# Replacements in a nanobody against a bacterial nucleotidyltransferase domain

The most distinctive residue of this site was an arginine on a target helix, surrounded by side chains from the nanobody's framework and all three CDRs. The target was a bacterial nucleotidyltransferase domain-containing protein. All structures and binding outcomes here are predictions, with no experimental measurements behind them.

Target sequence: MPELQVEPKDLRIIQRILRTLVPGMEVWAFGSRVHGENLKPFSDLDLVVISPVPLPCLQMLDLKEAFTESDLPFKVDLLDWSTLGESFRKKIAQSYLVVQLS

Starting nanobody: EVQLVESGGGTVQPGGSLRLSCEVSGTSVILYTFGWDRQAPGKQRELVATITDSGLIVYADSVKGRFAISRDKDKNTVYLEMNNLKPEDTAVYYCDVDEFDLARGKFARSWGQGTQVTVSS

Co-folded model of the target and the binder:
């Protein structure tokens, strides 16, 4: 059973931020909190917004700022799918969890 | 108006099992994030399991491997299967939903009345 390595209370914070700032967009988690390798208590949470075109700069800035100002005990590394290279996209697609549906 | 009605609590001996049910009305169990909180006397309410609209499931460390949250769209019900119960699991268990209120642009979290789980020898 795939499991996101965060506390339930932190998942609620993440979801509220995403629903507020990127409503209707699919968002995936990937990296160490998904596959568990080299996971530490302070490991970043890697998120990618599955956008067909680049997100407006202000939207991405607001999203990053919301995570920085939140009560999460770790940093969130936010990426825009539309700006990623094909090799990296394939790597992410091998192991991810859907945090928000479109 | 969303309503949550918990049932399935009771008294069991350590090592026992219970299945809690949360019947949901006023929304769908696949539309928002649902969870199970618990509160023992003199303690703060603790979110122990949650299931998102995308089906992502996360547990608190204190219950991981022993509790299982699930949902049934046809019955519009959220479940918590509790196995290998311990005295420290004694609490009132609440089903919760975290809604996004479109009219206000705000989140609204709702709980049911709760169901008592008692684990005693």
């Amino acid at each position: 059973m795939p499991e996101l390595q965060v506390e339930p209370k932190d998942l609620r914070i993440i979801q509220r931020i995403l629903r507020t700032l990127v409503p209707g967009m699919e968002v995936w988690a990937f990296g160490s909190r998904v596959h568990g390798e080299n996971l530490k208590p302070f490991s970043d949470l890697d998120l990618v917004v599955i956008s067909p075109v680049p997100l407006p700069c202000l939207q991405m800035l607001d999203l990053k700022e919301a995570f920085t100002e939140s009560d999460l005990p770790f940093k969130v590394d936010l990426l825009d799918w539309s700006t990623l290279g094909e090799s990296f996209r394939k790597k992410i697609a091998q192991s991810y969890l859907v945090v928000q549906l479109s | 108006e969303v309503q949550l009605v918990e049932s399935g609590g009771g008294t069991v001996q350590p090592g026992g099992s219970l299945r809690l049910s949360c019947e949901v009305s006023g929304t769908s169990v696949i539309l928002y994030t649902f969870g199970w909180d618990r509160q023992a006397p003199g303690k703060q309410r603790e979110l122990v399991a949650t299931i998102t609209d995308s089906g992502l499931i996360v547990y608190a460390d204190s219950v991981k491997g022993r509790f299982a949250i699930s949902r049934d769209k046809d019955k519009n019900t959220v479940y918590l299967e509790m196995n290998n119960l311990k005295p420290e699991d004694t609490a009132v268990y609440y089903c919760d939903v975290d809604e996004f209120d479109l009219a206000r642009g705000k989140f609204a979290r709702s709980w049911g009345q709760g169901t008592q789980v008692t684990v005693s020898s």

Numbering runs sequentially along each chain rather than following an antibody scheme. The arginine was target R12, which shared its helix with P8, L11, Q15, R16 and R19. The site also took in the target's N-terminal loop and the strand holding L97 to V99. Each mutant was made from the best design so far, called the reference, and compared with it. Replacements always refer to the binder.

## T50Y/D98Y/R109G

Binder T50 touched target P8 and hydrogen-bonded to R12, D98 formed a salt bridge with target R16, and R109 sat near the like-charged R12. The predicted call on this mutant was much worse. No reliable binding pose emerged. Disturbing the partners of both arginines probably outweighed any relief of charge repulsion.

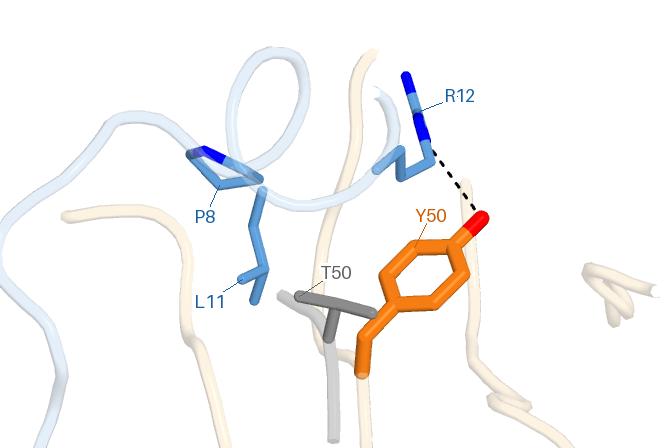
T50Y beside target P8, L11 and R12, with the old side chain gray, the new one orange and target residues blue. In every panel, a dashed line is a polar contact in that particular model; the text follows the consensus of the predictions, so the two can differ.

## I57F/F100S/R109W

Binder I57 only grazed target E3 and L4, F100 grazed T20, and R109 lay near R12. With these replacements, predicted affinity fell. F57 packed against target M1 and P2 and made backbone hydrogen bonds with P2 and L4, W109 leaned on R16, and S100 hardly reached R19. However, binder T50, T52 and L56 each lost packing against the helix, so the new contacts may have come at the expense of the central fit.

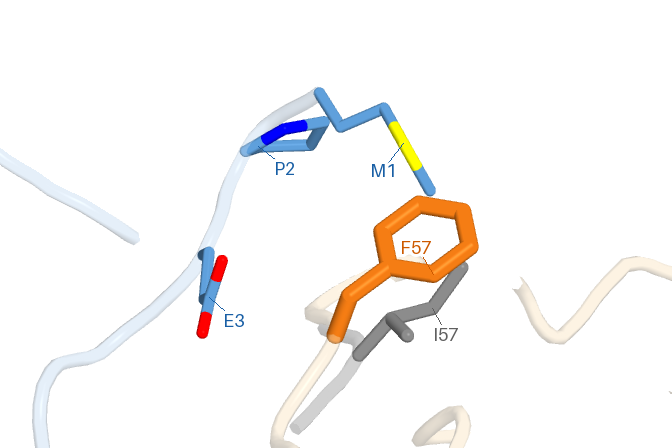
I57F with target M1, P2 and E3.

## V58Y/Y59K/D96Q

Binder V58 nestled against target V6, E7, P8 and L11, Y59 brushed E3 and P8, and D96 made a salt bridge with R12. Under these replacements, modelled affinity moved sharply downward. The complex could not be placed with confidence. Tyrosine may have been too bulky for position 58, and glutamine could not supply the charge that D96 had offered R12.

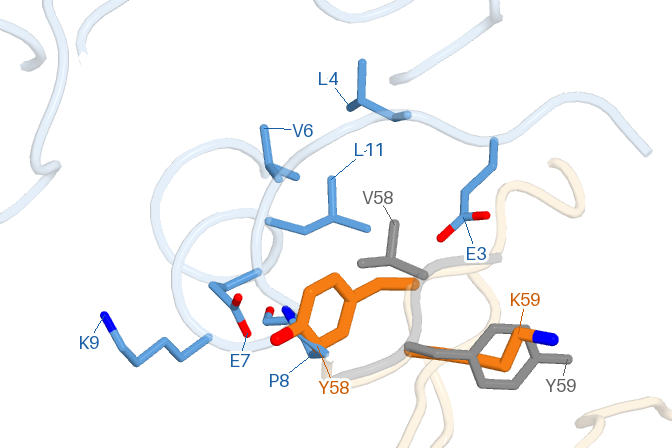
V58Y/Y59K laid onto the reference pose, near target E3, V6, E7, P8 and L11.

## T52F/D98Y/F100L

Binder T52 rested on target L11 and Q15, D98 paired with R16, and F100 lay at the edge of T20. The predicted outcome was a large loss of affinity, with no dependable pose. A phenyl ring might have crowded the helix at position 52, though the salt bridge to R16 was removed as well.

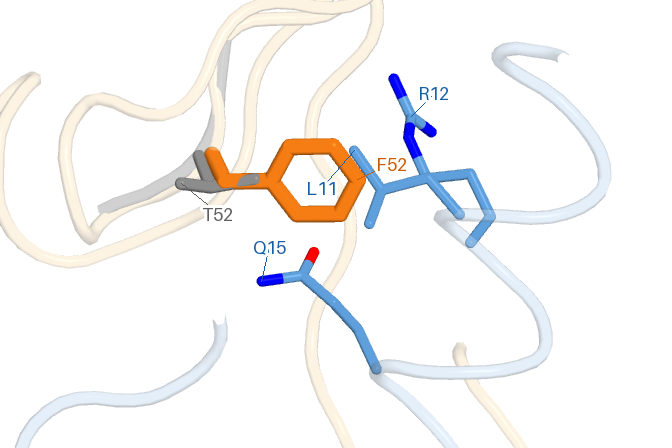
T52F superimposed on the reference pose, with target L11, R12 and Q15.

## Y32F/I57T/F100W

Binder Y32 had no lasting target contact, while I57 skimmed target E3 and L4 and F100 skimmed T20. The predicted call was better, and this mutant became the reference.

T57 hydrogen-bonded to the backbone of target P2, W100 packed on R19, and binder D98 added packing against R12. F32 still made no steady contact. A hydroxyl suits exposed backbone, and an indole offers arginine a broad face, but the individual contributions were not separated.

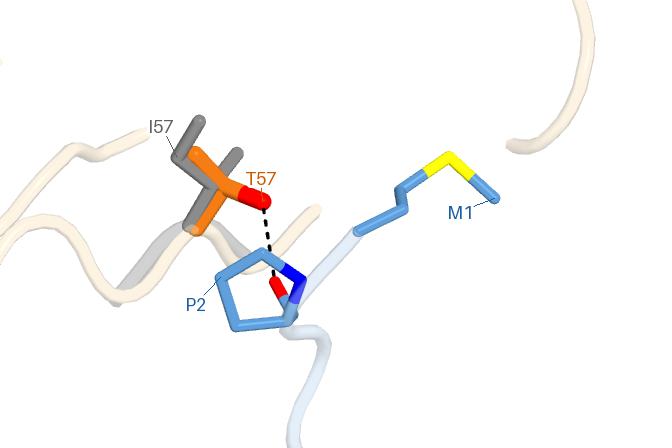
I57T next to target M1 and P2.

## D53R/G55V/F107M

Binder D53 formed a salt bridge with target R19, G55 had no regular contact, and F107 lay across R16 and R19. When these replacements went in, predicted affinity fell steeply. No convincing pose remained. The charge reversal at 53 would have set arginine against arginine, and valine may also have strained the CDR2 backbone where glycine had been.

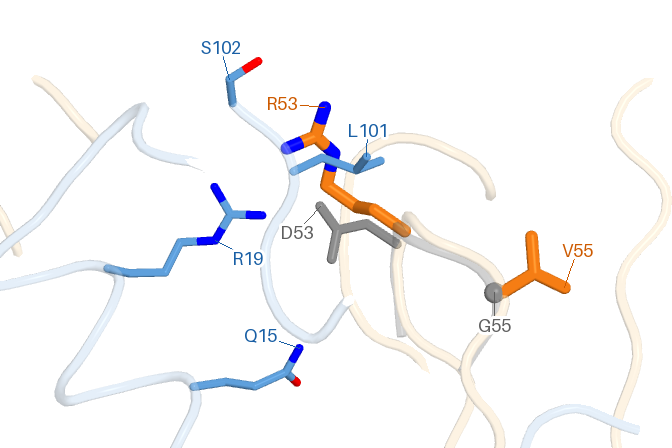
D53R/G55V with target Q15, R19, L101 and S102.

## F34E/L56Y/R109D

Binder F34 scarcely met target R12, L56 sat in a hydrophobic patch formed by L4, L11, L97 and V99, and R109 was close to R12. The mutant's computed affinity moved far downward, and its placement was uncertain. Extra acids might seem suited to this basic helix, but tyrosine may have fitted the patch poorly, and glutamate at the usually inward-facing position 34 could have unsettled the nanobody.

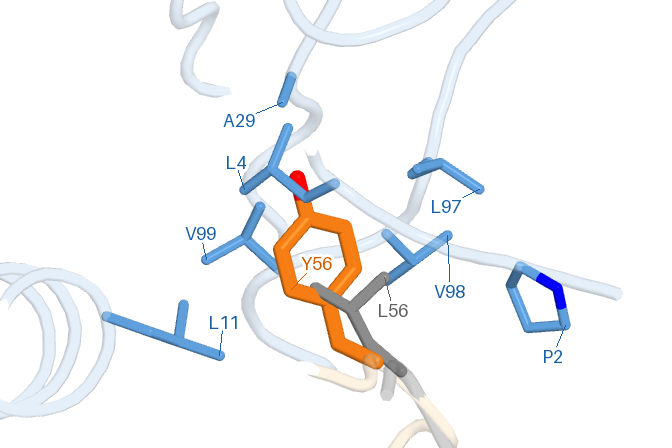
L56Y overlaid on the reference pose, among target L4, L11, L97 and V99.

## L56P/D96A

Binder L56 occupied that same patch, and D96 was the charged partner of target R12. The predicted outcome was a heavy loss of affinity. Again there was no trustworthy pose. Proline lacks leucine's reach and constrains the backbone, while alanine cannot form a salt bridge, so either could have been responsible.

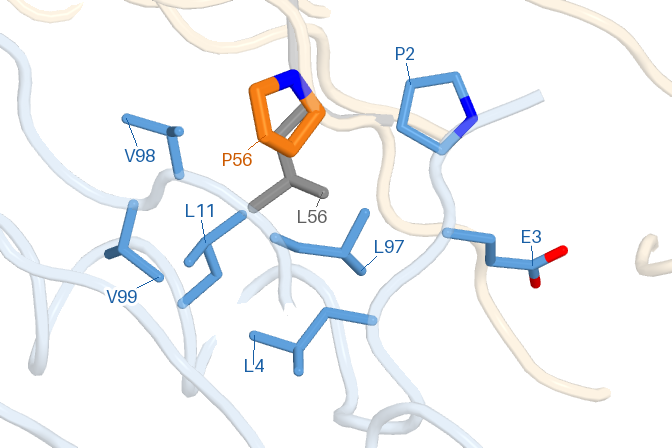
L56P mapped onto the reference pose, facing target L4, L11, L97 and V99.

## G35N/L56G

Binder G35 was only just in touch with target R12, and L56 packed between the target's helix and strand. The predicted call was far worse, without a credible pose. Glycine would have left the hydrophobic patch uncovered. Tyrosine, proline and glycine at 56 had now all appeared in poorly scoring mutants, suggesting a need for leucine's size and shape, although each came with other replacements.

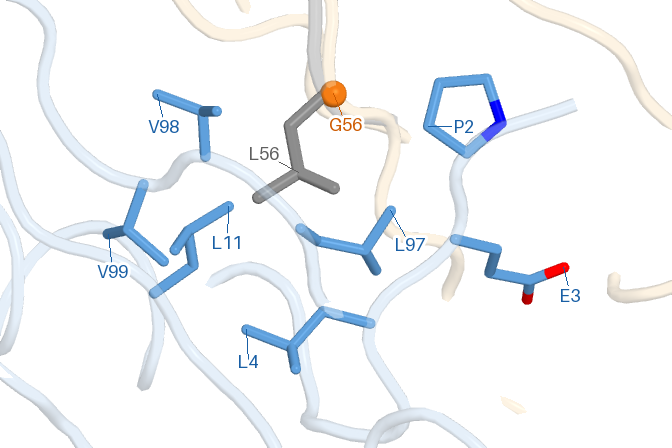
L56G placed on the reference pose, opposite target L4, L11, L97 and V99.

## L102I/F107Q

Binder L102 packed on target R19, and F107 on both R16 and R19. With this pair in the binder, predicted affinity held about level, and the reference was kept. Q107 hydrogen-bonded to target T20, I102 brushed P23 and G24, and binder T57 gained a backbone hydrogen bond with L4. New polar contacts may have offset the lost packing, so a ring at 107 did not appear essential.

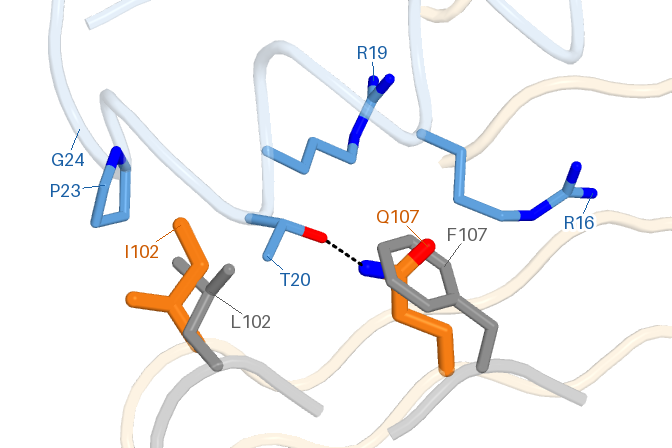
F107Q/L102I with target R16, R19, T20, P23 and G24.

## T52S/F107Y

Binder T52 touched target L11 and Q15, and F107 covered R16 and R19. Under these replacements, expected affinity moved a long way down.

Y107 kept that packing and added a hydrogen bond to the R16 backbone, but S52 only brushed Q15. Binder T33 lost its packing on R12, T50 its hydrogen bond to R12, and L56 its contact with L11. Threonine's methyl may have helped seat CDR2, or the tyrosine may have pulled the binder out of position.

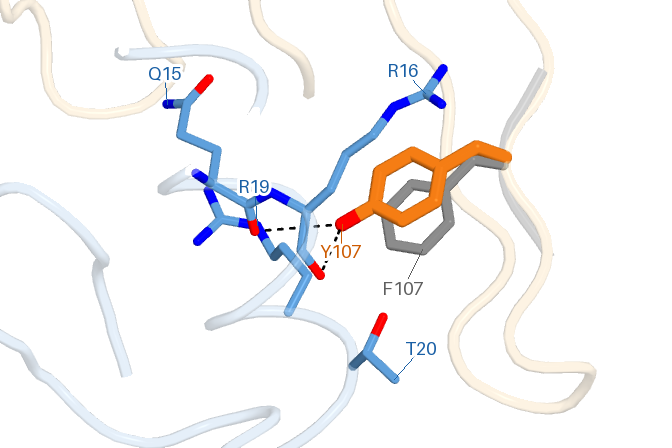
F107Y alongside target Q15, R16, R19 and T20.

## T33Y/F34L/W100E

Binder T33 packed on target R12 and hydrogen-bonded to Q15, F34 grazed R12, and W100 rested on R19. The predicted outcome was a large loss of affinity.

Y33 still touched R12 but made no bond to Q15, L34 had no steady contact, and E100 hardly met R19 despite its opposite charge. Binder L47 and T50 lost their hold on R12, which a new salt bridge between binder K64 and target E3 did not make up for. A ring at 33 probably disrupted the arrangement around R12.

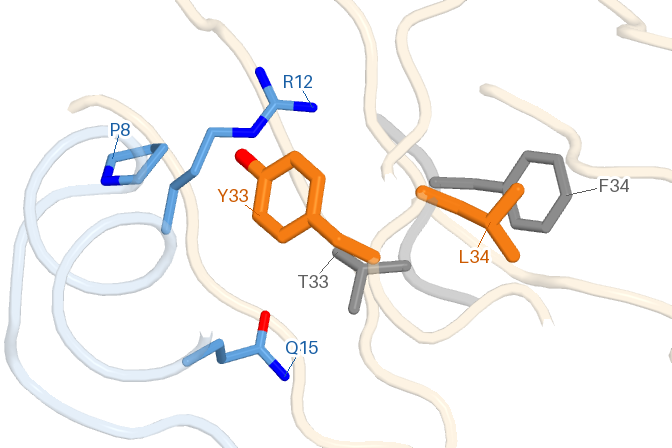
T33Y/F34L near target P8, R12 and Q15.

## S54V/V58A

Binder S54 hydrogen-bonded to the backbone of target V98 and touched L101, while V58 contacted V6, E7, P8 and L11. The predicted call was better, and both replacements were carried into the new reference.

V54 gave up the hydrogen bond but stayed on L101, and A58 kept V6, P8 and L11. Elsewhere, binder F34 gained a backbone hydrogen bond to R12, T50 packed on L11, and D53 hydrogen-bonded to Q15. A smaller residue at 58 may have let the helix settle closer, which would fit the earlier result with tyrosine, though V54 could also have contributed.

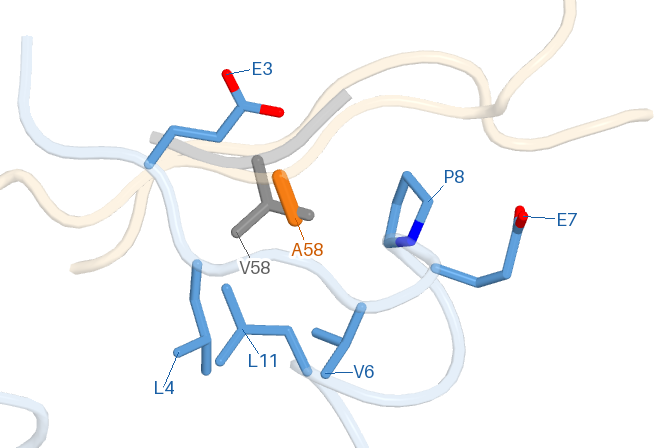
V58A with target V6, E7, P8 and L11.

## T33H/F34D

Binder T33 engaged target R12 and Q15, and F34 bonded to R12 through its backbone. When this pair was introduced, predicted affinity fell. H33 packed only on Q15, and D34 made no lasting contact. Binder L47 and T50 again let go of R12, and D53 lost its bond to Q15. Both mutants with a ring at 33 thus loosened the grip on R12, but both had also replaced F34.

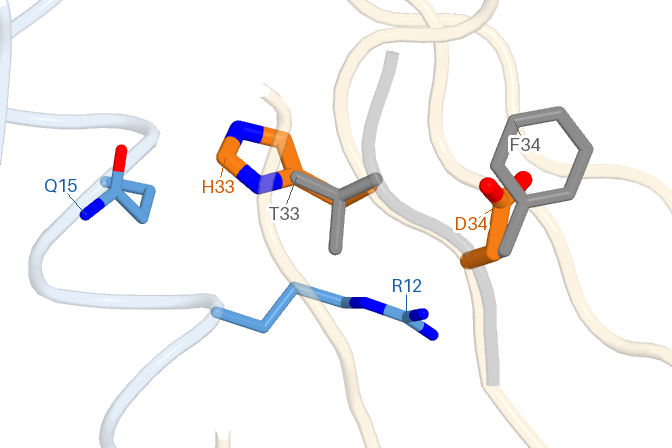
T33H/F34D beside target R12 and Q15.

## G35H/D98Y

Binder G35 lay at the fringe of target R12, while D98 packed on R12 and formed a salt bridge with R16. Modelled affinity moved downward under these replacements. Y98 still touched R12 but offered R16 only a hydrogen bond, and H35 stayed marginal. Binder T33 and F34 lost their R12 contacts. Every mutant containing D98Y fared worse, consistent with R16 preferring a carboxylate, although the replacement was never tested alone.

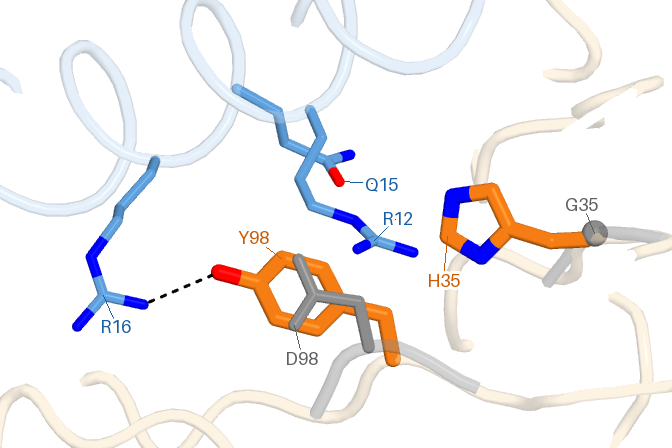
D98Y/G35H with target R12, Q15 and R16.

## Y59L/W100Q

Binder Y59 packed on target E3, and W100 on Q15 and R19. The predicted outcome was essentially no change in affinity, so the reference stayed. L59 preserved the E3 contact, Q100 only grazed R19, and binder A60 regained packing on P8. The tryptophan was apparently dispensable here, which cautions against crediting it with the earlier gain.

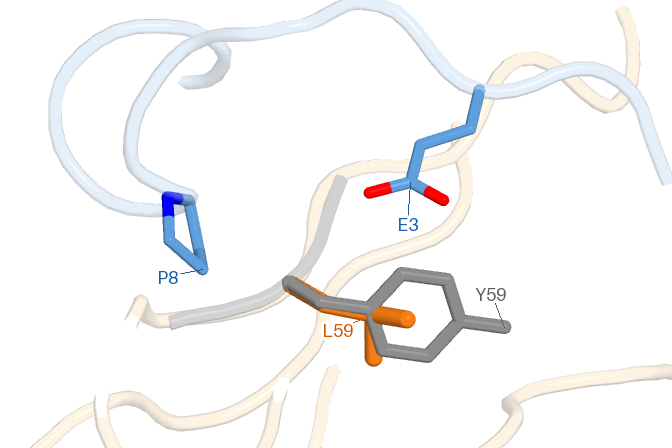
Y59L near target E3 and P8.

## What this target wants

The best design overall was the S54V/V58A mutant, which differed from the start by Y32F/S54V/I57T/V58A/F100W. It had a confidently modelled interface and was predicted to bind far better than the starting nanobody.

Final nanobody: EVQLVESGGGTVQPGGSLRLSCEVSGTSVILFTFGWDRQAPGKQRELVATITDVGLTAYADSVKGRFAISRDKDKNTVYLEMNNLKPEDTAVYYCDVDEWDLARGKFARSWGQGTQVTVSS

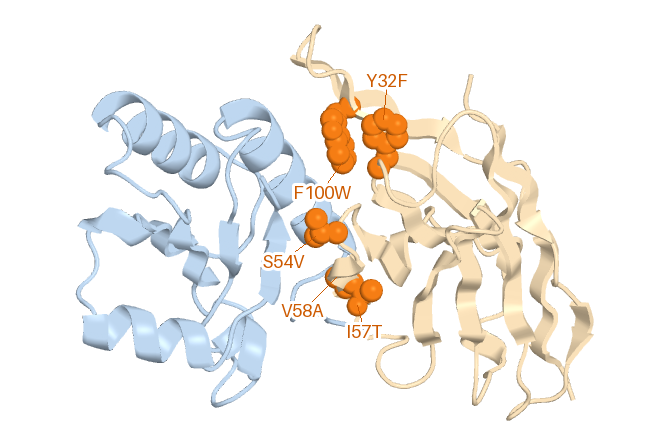
The whole final complex, with the target pale blue, the binder pale orange and side chains that differ from the start as orange spheres.

The predictions favored acids facing the basic helix: binder D96 for target R12, D98 for R16 and D53 for R19. Around R12, they favored small threonines at binder 33 and 50, supported by L47 and the backbone of F34. Along CDR2, they favored T52 against target L11, valine at 54 against L101, leucine at 56 in the hydrophobic patch, threonine at 57 beside the N-terminal backbone, and alanine at 58. Binder positions 59, 100, 102 and 107 tolerated some substitution.

Because replacements came in groups, these preferences are inferences. The predictions argued against rings at binder 33, 50, 52 and 58, against removing the salt-bridging aspartates, and against disturbing L56. Adding acids elsewhere or replacing the like-charged R109 brought no predicted gain in the combinations tried, and new contacts at the rim did not compensate for a looser fit around target L11 and R12.